The surface covered by the binder lay on helices of a siderophore-related nonribosomal peptide synthase from Paraburkholderia and presented a mixture of hydrophobic, polar and charged side chains. The target sequence may represent a single domain of that protein. All structures and effects on binding described here were computational estimates, and none was measured.

Target sequence: MNGEVTELRDHAFARAAEANAHKDAESTELSAAIRCEAATRARVAISHQRLLRQRALVHGLAVGGVDQSFARHCLQGLEDSFHALSLIWEMRLHKLDALLDSEAR

Starting sequence of the 77-residue minibinder: MKKKIRKKLKRLIEQEYDDIIEELVESRKNGNDPYSIDSLAGVLLLEALEVIQELKKNPSPESEEYIERLKKFLKSL

Predicted starting complex, target first:
Amino acid sequence: MNGEVTELRDHAFARAAEANAHKDAESTELSAAIRCEAATRARVAISHQRLLRQRALVHGLAVGGVDQSFARHCLQGLEDSFHALSLIWEMRLHKLDALLDSEAR
Amino acid sequence: MKKKIRKKLKRLIEQEYDDIIEELVESRKNGNDPYSIDSLAGVLLLEALEVIQELKKNPSPESEEYIERLKKFLKSL
Repeated sequence: MNGEVTELRDHAFARAAEANAHKDAESTELSAAIRCEAATRARVAISHQRLLRQRALVHGLAVGGVDQSFARHCLQGLEDSFHALSLIWEMRLHKLDALLDSEAR
Repeated sequence: MKKKIRKKLKRLIEQEYDDIIEELVESRKNGNDPYSIDSLAGVLLLEALEVIQELKKNPSPESEEYIERLKKFLKSL
């Protein structure tokens, strides 16, 4: 009994959600692009901070005459990750800009 | 980097399974120290795996270059 009422309510809710999803998909595509750009921007910023810290660590080890080979290896990985994240962020910015231009029309 | 974390990283690189990536993300939510050298390596692995998966969704010569560079980095950890 409760499962039948819930199932009927779920089907009606699913149909209404499907109609709202079409209307909301157009504005939700923009909202998702805004959130996706912001999340990626935050990841780029965090990656940049890690990169700066790692550069400082490598420099400090070099000045102190301490073996820096592992820290320098991690630095190379951080640089590649930062560049790849930056590429992803640029793609997401481009998508967001295209959606904003489309909305303005 | 701790031996246990290195073995898990190596297995994840070899398997490239989304389920294993999600398990590592969930493990990190449970309180790894992000400032330790072992924690940094775990964060770099997870980030690199996520970035590789995202780059695979948008194939290009540039995307493939970074996929290969990140894979080489992860294998050398």

Each design carried one replacement in the binder and was compared with its parent, the best design up to that point. The starting binder could not be placed on the target with confidence.

The R69->Y variant, altered in the binder's fourth helix, was predicted to associate with the target less readily than the parent. A flexible, positively charged side chain had given way to a neutral aromatic one. Neither version had a reliable binding position, so the decline could not be traced to a contact.

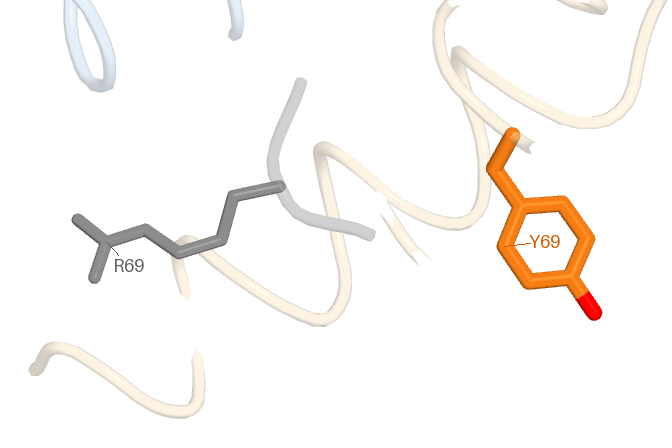
R69->Y, with the old binder laid onto the new pose and no target residue near enough to draw; close-ups show the old side chain in gray, the new one in orange and target residues in blue. The close-ups each come from a single predicted structure, whose polar contacts are dashed; the text goes by what most predictions agree on, which may be fewer bonds.

After R69->P at the same position, the binder was expected to bind more loosely, and its placement remained uncertain. Proline lacks the amide hydrogen needed for helical hydrogen bonding and may have disturbed the helix. Tyrosine had also fared worse, however, so loss of the arginine was a possible common cause. R69 was kept.

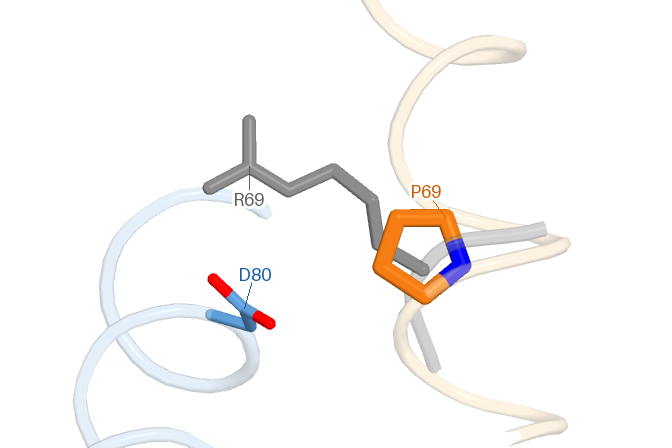
R69->P, shown with target D80.

The S76->G variant looked, in the prediction, like a better binder than the parent. The binder now had a credible position on the target, with G76, at the end of the fourth helix, forming a backbone hydrogen bond to target H73. Glycine has no side chain and tolerates unusual backbone angles, which may have let the end of the helix settle against the target. This design became the parent.

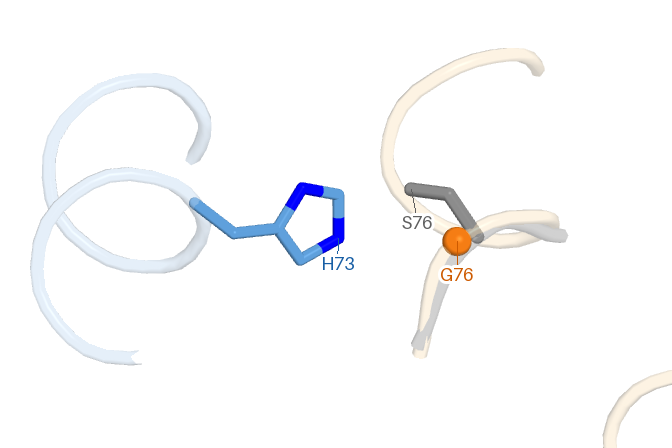
S76->G, shown with target H73.

With L40->I in the third helix, the binder was predicted to associate about as readily as the parent. The leucine had only grazed target Q54 and C74, and the isoleucine grazed these and target L78. A salt bridge also appeared between binder E50 and target R43, without a net benefit. Such marginal contact apparently did little to distinguish the two isomers, and L40 stayed.

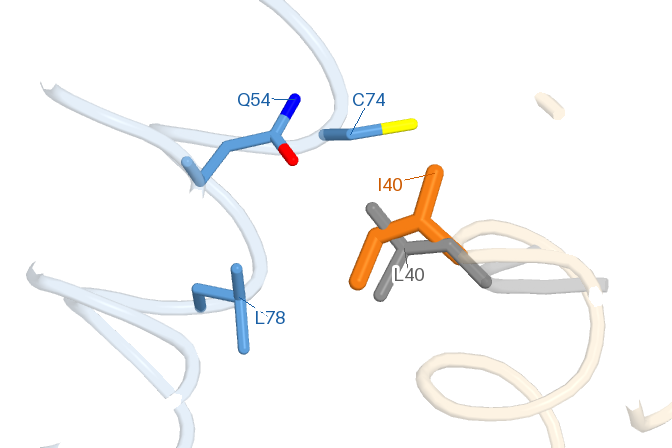
L40->I, shown with target Q54, C74 and L78.

After L55->K, also in the third helix, modelled binding was far weaker. L55 had rested against target I88, whereas the lysine variant could no longer be positioned reliably. A charged amine is costly to bury against an aliphatic side chain, so the replacement probably disrupted an important hydrophobic contact. It was discarded.

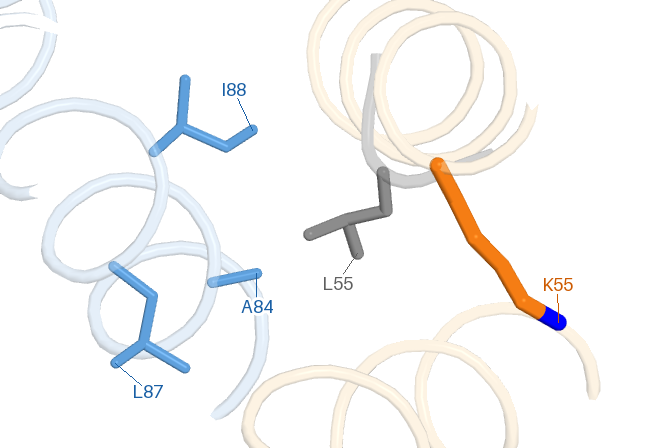
L55->K, shown with target A84, L87 and I88.

The L70->R variant looked like a far worse binder than the parent in the computation. L70, in the fourth helix, had packed against target D80 and S81, and with arginine the binder lost its defined placement. Although an aspartate lay nearby as a potential charge partner, the site seemed to need a compact nonpolar side chain more than a long charged one. L70 was retained.

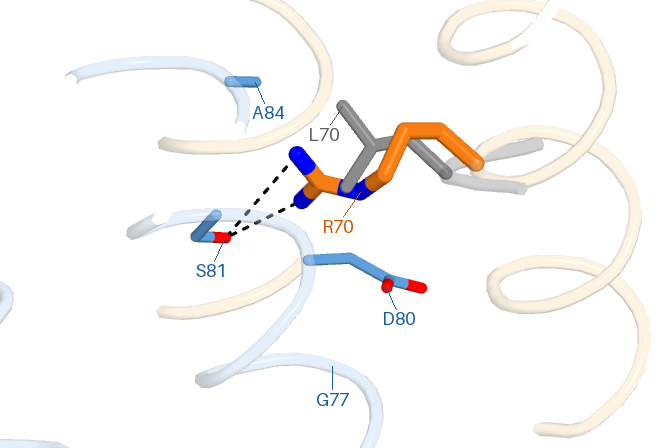
L70->R, shown with target G77, D80, S81 and A84.

The L45->I variant, changed in the third helix, was predicted to associate more readily than the parent. Neither side chain made sustained contact with the target. Elsewhere, binder L77 began to pack against target F70, and the backbone hydrogen bond from binder G76 to target H73 was lost. The branching of isoleucine may have adjusted the packing within the binder, but any such effect was indirect. I45 was carried forward.

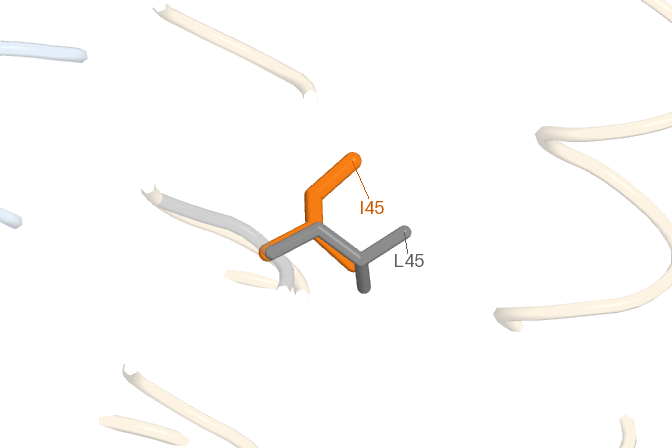
L45->I, with no target residue close enough to be drawn.

After L77->M at the binder's C terminus, binding was computed to be tighter. Both leucine and methionine lay against target F70 and H73, so the partners themselves did not explain the gain. Methionine is unbranched and flexible, and its polarizable sulfur interacts well with aromatic rings, which may have given a closer fit. This design became the parent.

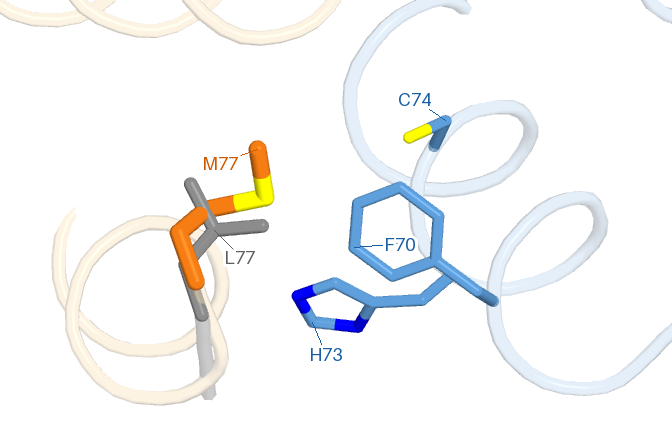
L77->M, shown with target F70, H73 and C74.

The E47->L variant was modelled as a worse binder than the parent. The glutamate, in the third helix, had packed against target L85, while the leucine met target S81 instead. The binder shifted, and the salt bridge between binder E54 and target R43 disappeared. Removing a negative charge from this arginine-bearing region plausibly cost more than the added hydrophobicity returned. E47 was kept.

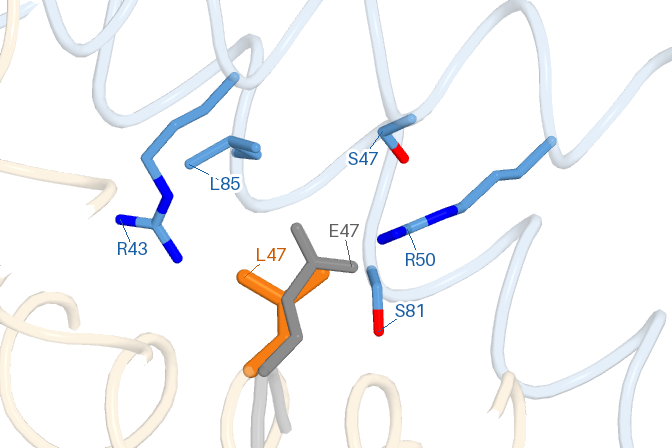
E47->L, shown with target R43, S47, R50, S81 and L85.

With R28->K in the second helix, the binder was expected to associate about as readily as the parent. The replacement preserved the positive charge, and neither residue touched the target consistently. The binder's position changed without an evident benefit, and the parent was retained.

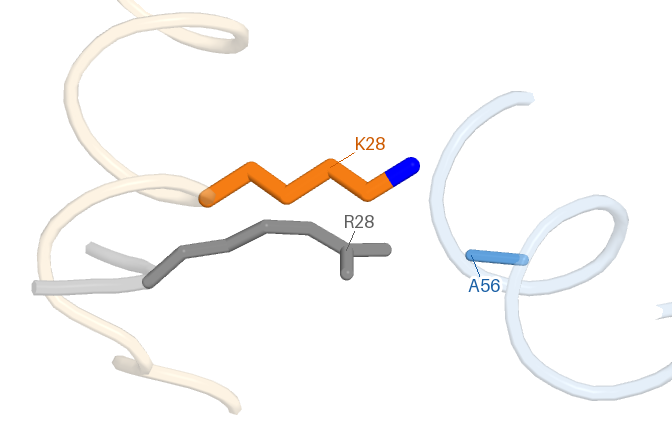
R28->K, shown with target A56 and with the old binder laid onto the new pose.

After G76->S, which restored the starting residue, the binder was predicted to bind far more loosely. The glycine had only brushed target H73, and the serine formed a hydrogen bond to it. However, the binder moved, its F73 lost a backbone hydrogen bond to target H73, and its M77 came away from target F70 and H73. New packing of binder L40 against target L78 did not compensate. Glycine had now been favored over serine in two backgrounds, probably because it allowed its neighbors to seat properly, and it was kept.

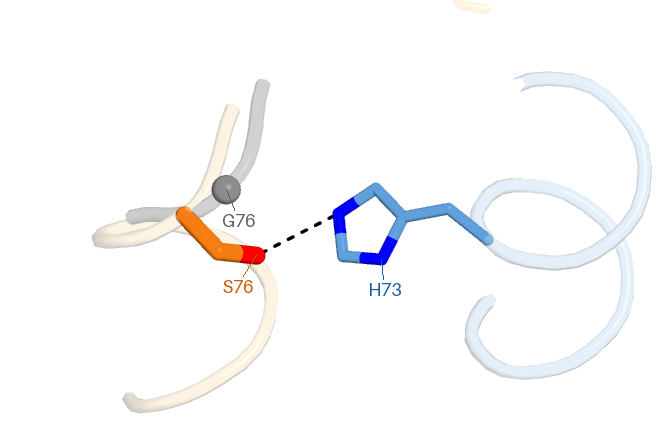
G76->S, shown with target H73.

The Y66->W variant looked like a worse binder than the parent in the model. At this fourth-helix position, both aromatic side chains packed against target D80, H83 and A84. The larger indole reached no new partner and may have fitted less well, or the tyrosine hydroxyl may have suited this partly polar patch. The contacts did not settle the matter, and Y66 stayed.

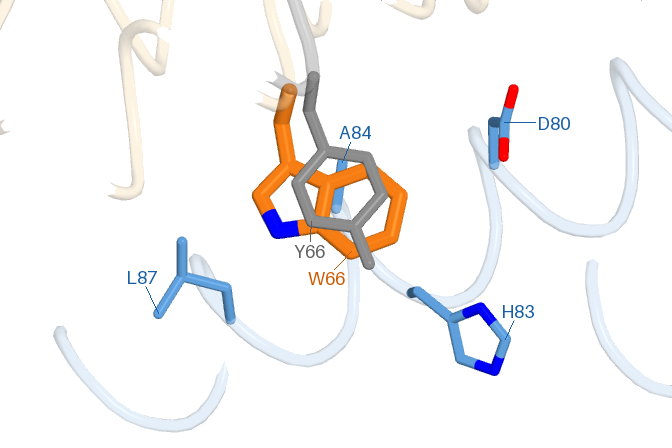
Y66->W, shown with target D80, H83, A84 and L87.

The I5->L variant was computed to associate about as readily as the parent. This first-helix position had no lasting contact with the target in either form. Although the binder shifted, the exchange of one aliphatic isomer for another appeared neutral and was not adopted.

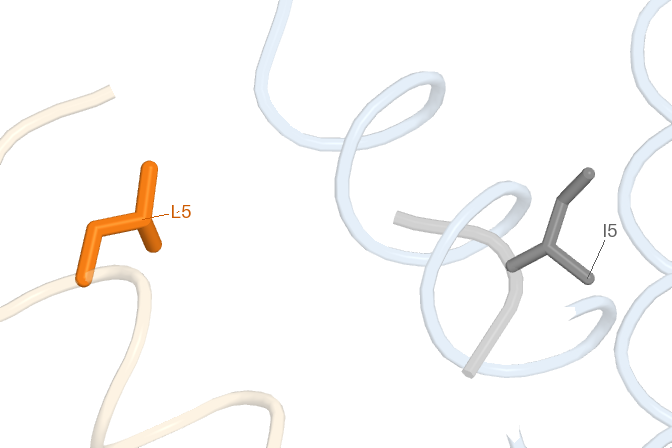
I5->L, with the old binder laid onto the new pose and no target residue within drawing range.

After F73->Y in the fourth helix, predicted binding was far weaker. Like the phenylalanine, the tyrosine packed against target H73 and G77 and made a backbone hydrogen bond to H73. The binder moved, and its G76 even regained a backbone hydrogen bond to target H73, so the contacts alone did not account for the loss. A glycine in a target helix lets a ring approach closely, and there may have been no room or polar partner for the added hydroxyl. Binder F73 was retained.

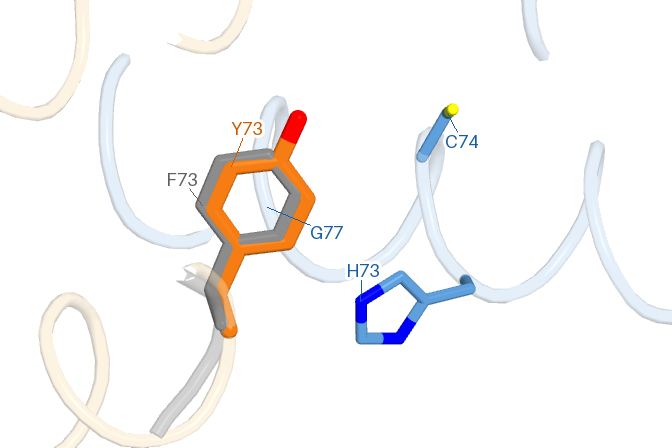
F73->Y, shown with target H73, C74 and G77.

The I20->M variant looked like neither a better nor a worse predicted binder than the parent. Both hydrophobic residues, in the second helix, lacked persistent contact with the target. The binder's placement again changed to no apparent advantage, and I20 remained.

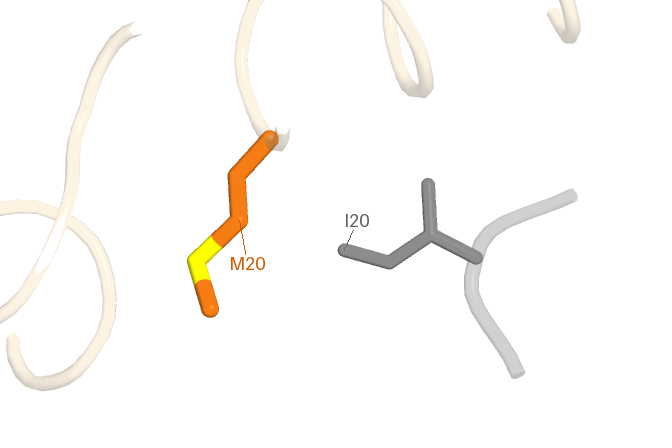
I20->M, with the old binder laid onto the new pose and no target residue nearby to draw.

With V51->I in the third helix, the binder was predicted to associate more readily than the parent. Valine had packed against target L85, and isoleucine kept that contact while also reaching target S81, with a shift in the binder's position. The extra carbon probably filled space between the two target residues while preserving the branched, nonpolar character of the side chain. This design became the parent.

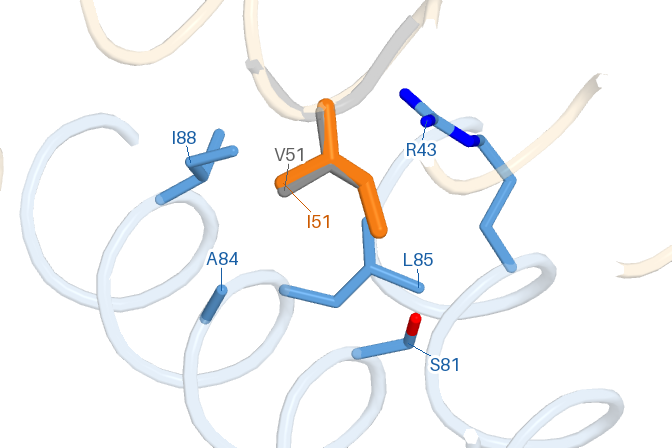
V51->I, shown with target R43, S81, A84, L85 and I88.

After E62->G in the fourth helix, the binder was expected to bind more loosely. The glutamate had lain against target L87, which glycine scarcely reached, and binder N58 also lost its contact with target M91. The aliphatic stem of glutamate probably supplied useful packing, and glycine may additionally have loosened the start of the helix. E62 was kept.

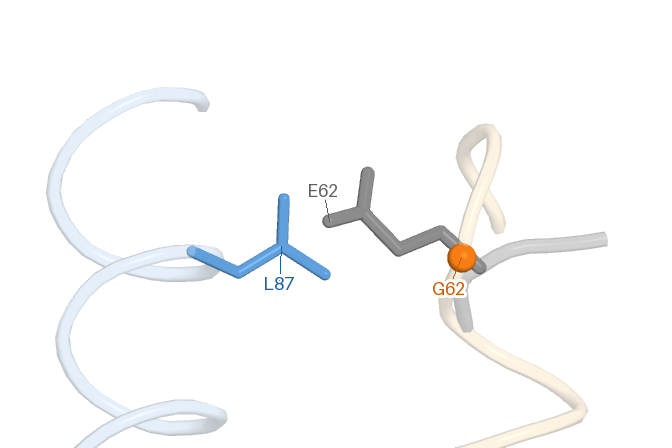
E62->G, shown with target L87.

The M77->F variant was modelled as neither a better nor a worse binder than the parent. In this parent, the terminal methionine contacted target F70, H73 and C74, whereas phenylalanine contacted only F70 and H73. Favorable packing between rings may have offset the loss of C74. M77 was retained.

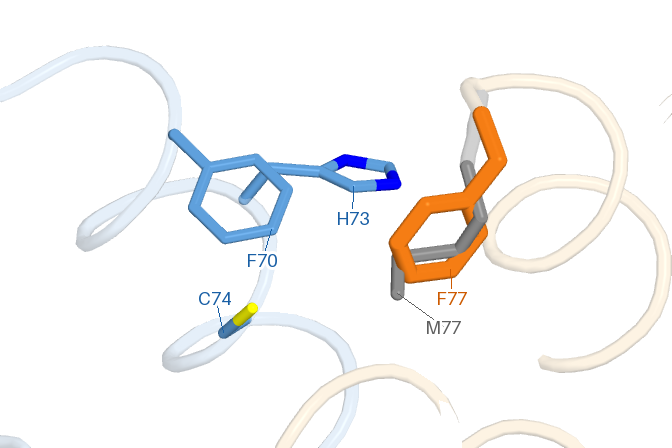
M77->F, shown with target F70, H73 and C74.

The best design overall combined S76->G, L45->I, L77->M and V51->I. It was predicted to bind far better than the starting sequence, and its interface was modelled with confidence.

Final sequence: MKKKIRKKLKRLIEQEYDDIIEELVESRKNGNDPYSIDSLAGVLILEALEIIQELKKNPSPESEEYIERLKKFLKGM

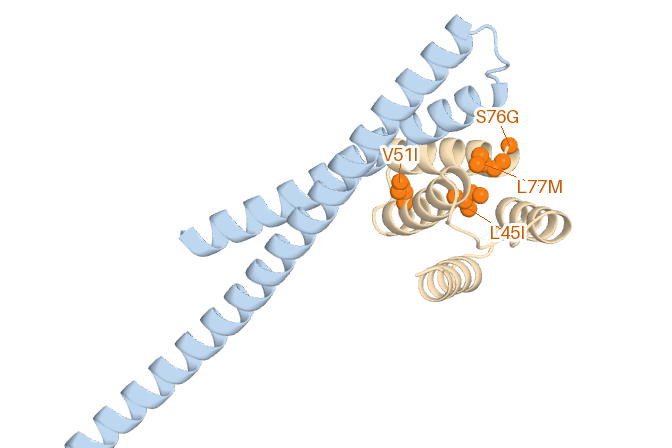
The whole final complex, with the target in pale blue, the binder in pale orange and the side chains that differ from the start as orange spheres.

Taken together, the predictions favored a binder that laid its third and fourth helices across the target with closely fitting nonpolar side chains. In the third helix, binder L44 covered target C74 and L78, I51 covered S81 and L85, and L55 covered I88. In the fourth, binder L70 lay against target D80 and S81, and Y66 against H83 and A84. Isoleucine was preferred to valine at binder position 51, and tyrosine to tryptophan at 66. The C-terminal end favored phenylalanine at 73, against target H73 and G77, and glycine at 76. Position 77 favored methionine, with phenylalanine about equal, against target F70 and H73. Isoleucine at 45 appeared to help indirectly.

Complementary charges accompanied this packing. Binder E47 and E54 paired with target R43, E54 also paired with R92 and packed against I88, and binder R69 paired with target D80. Binder E62 and N58 extended the contact to target L87 and M91, respectively. The roles of binder L44, E54 and N58 rested on the modelled structure alone, since none was replaced.

The predictions most strongly disfavored a positive charge at binder position 55 or 70, an added hydroxyl at 73 and serine at 76. They also argued against leucine at 47, glycine at 62, and tyrosine or proline at 69. Conservative replacements at 5, 20, 28 and 40 made little difference. An added hydrogen bond or salt bridge did not by itself improve predicted binding, and the target appeared to depend more on preserving the close fit of the binder's hydrophobic side chains.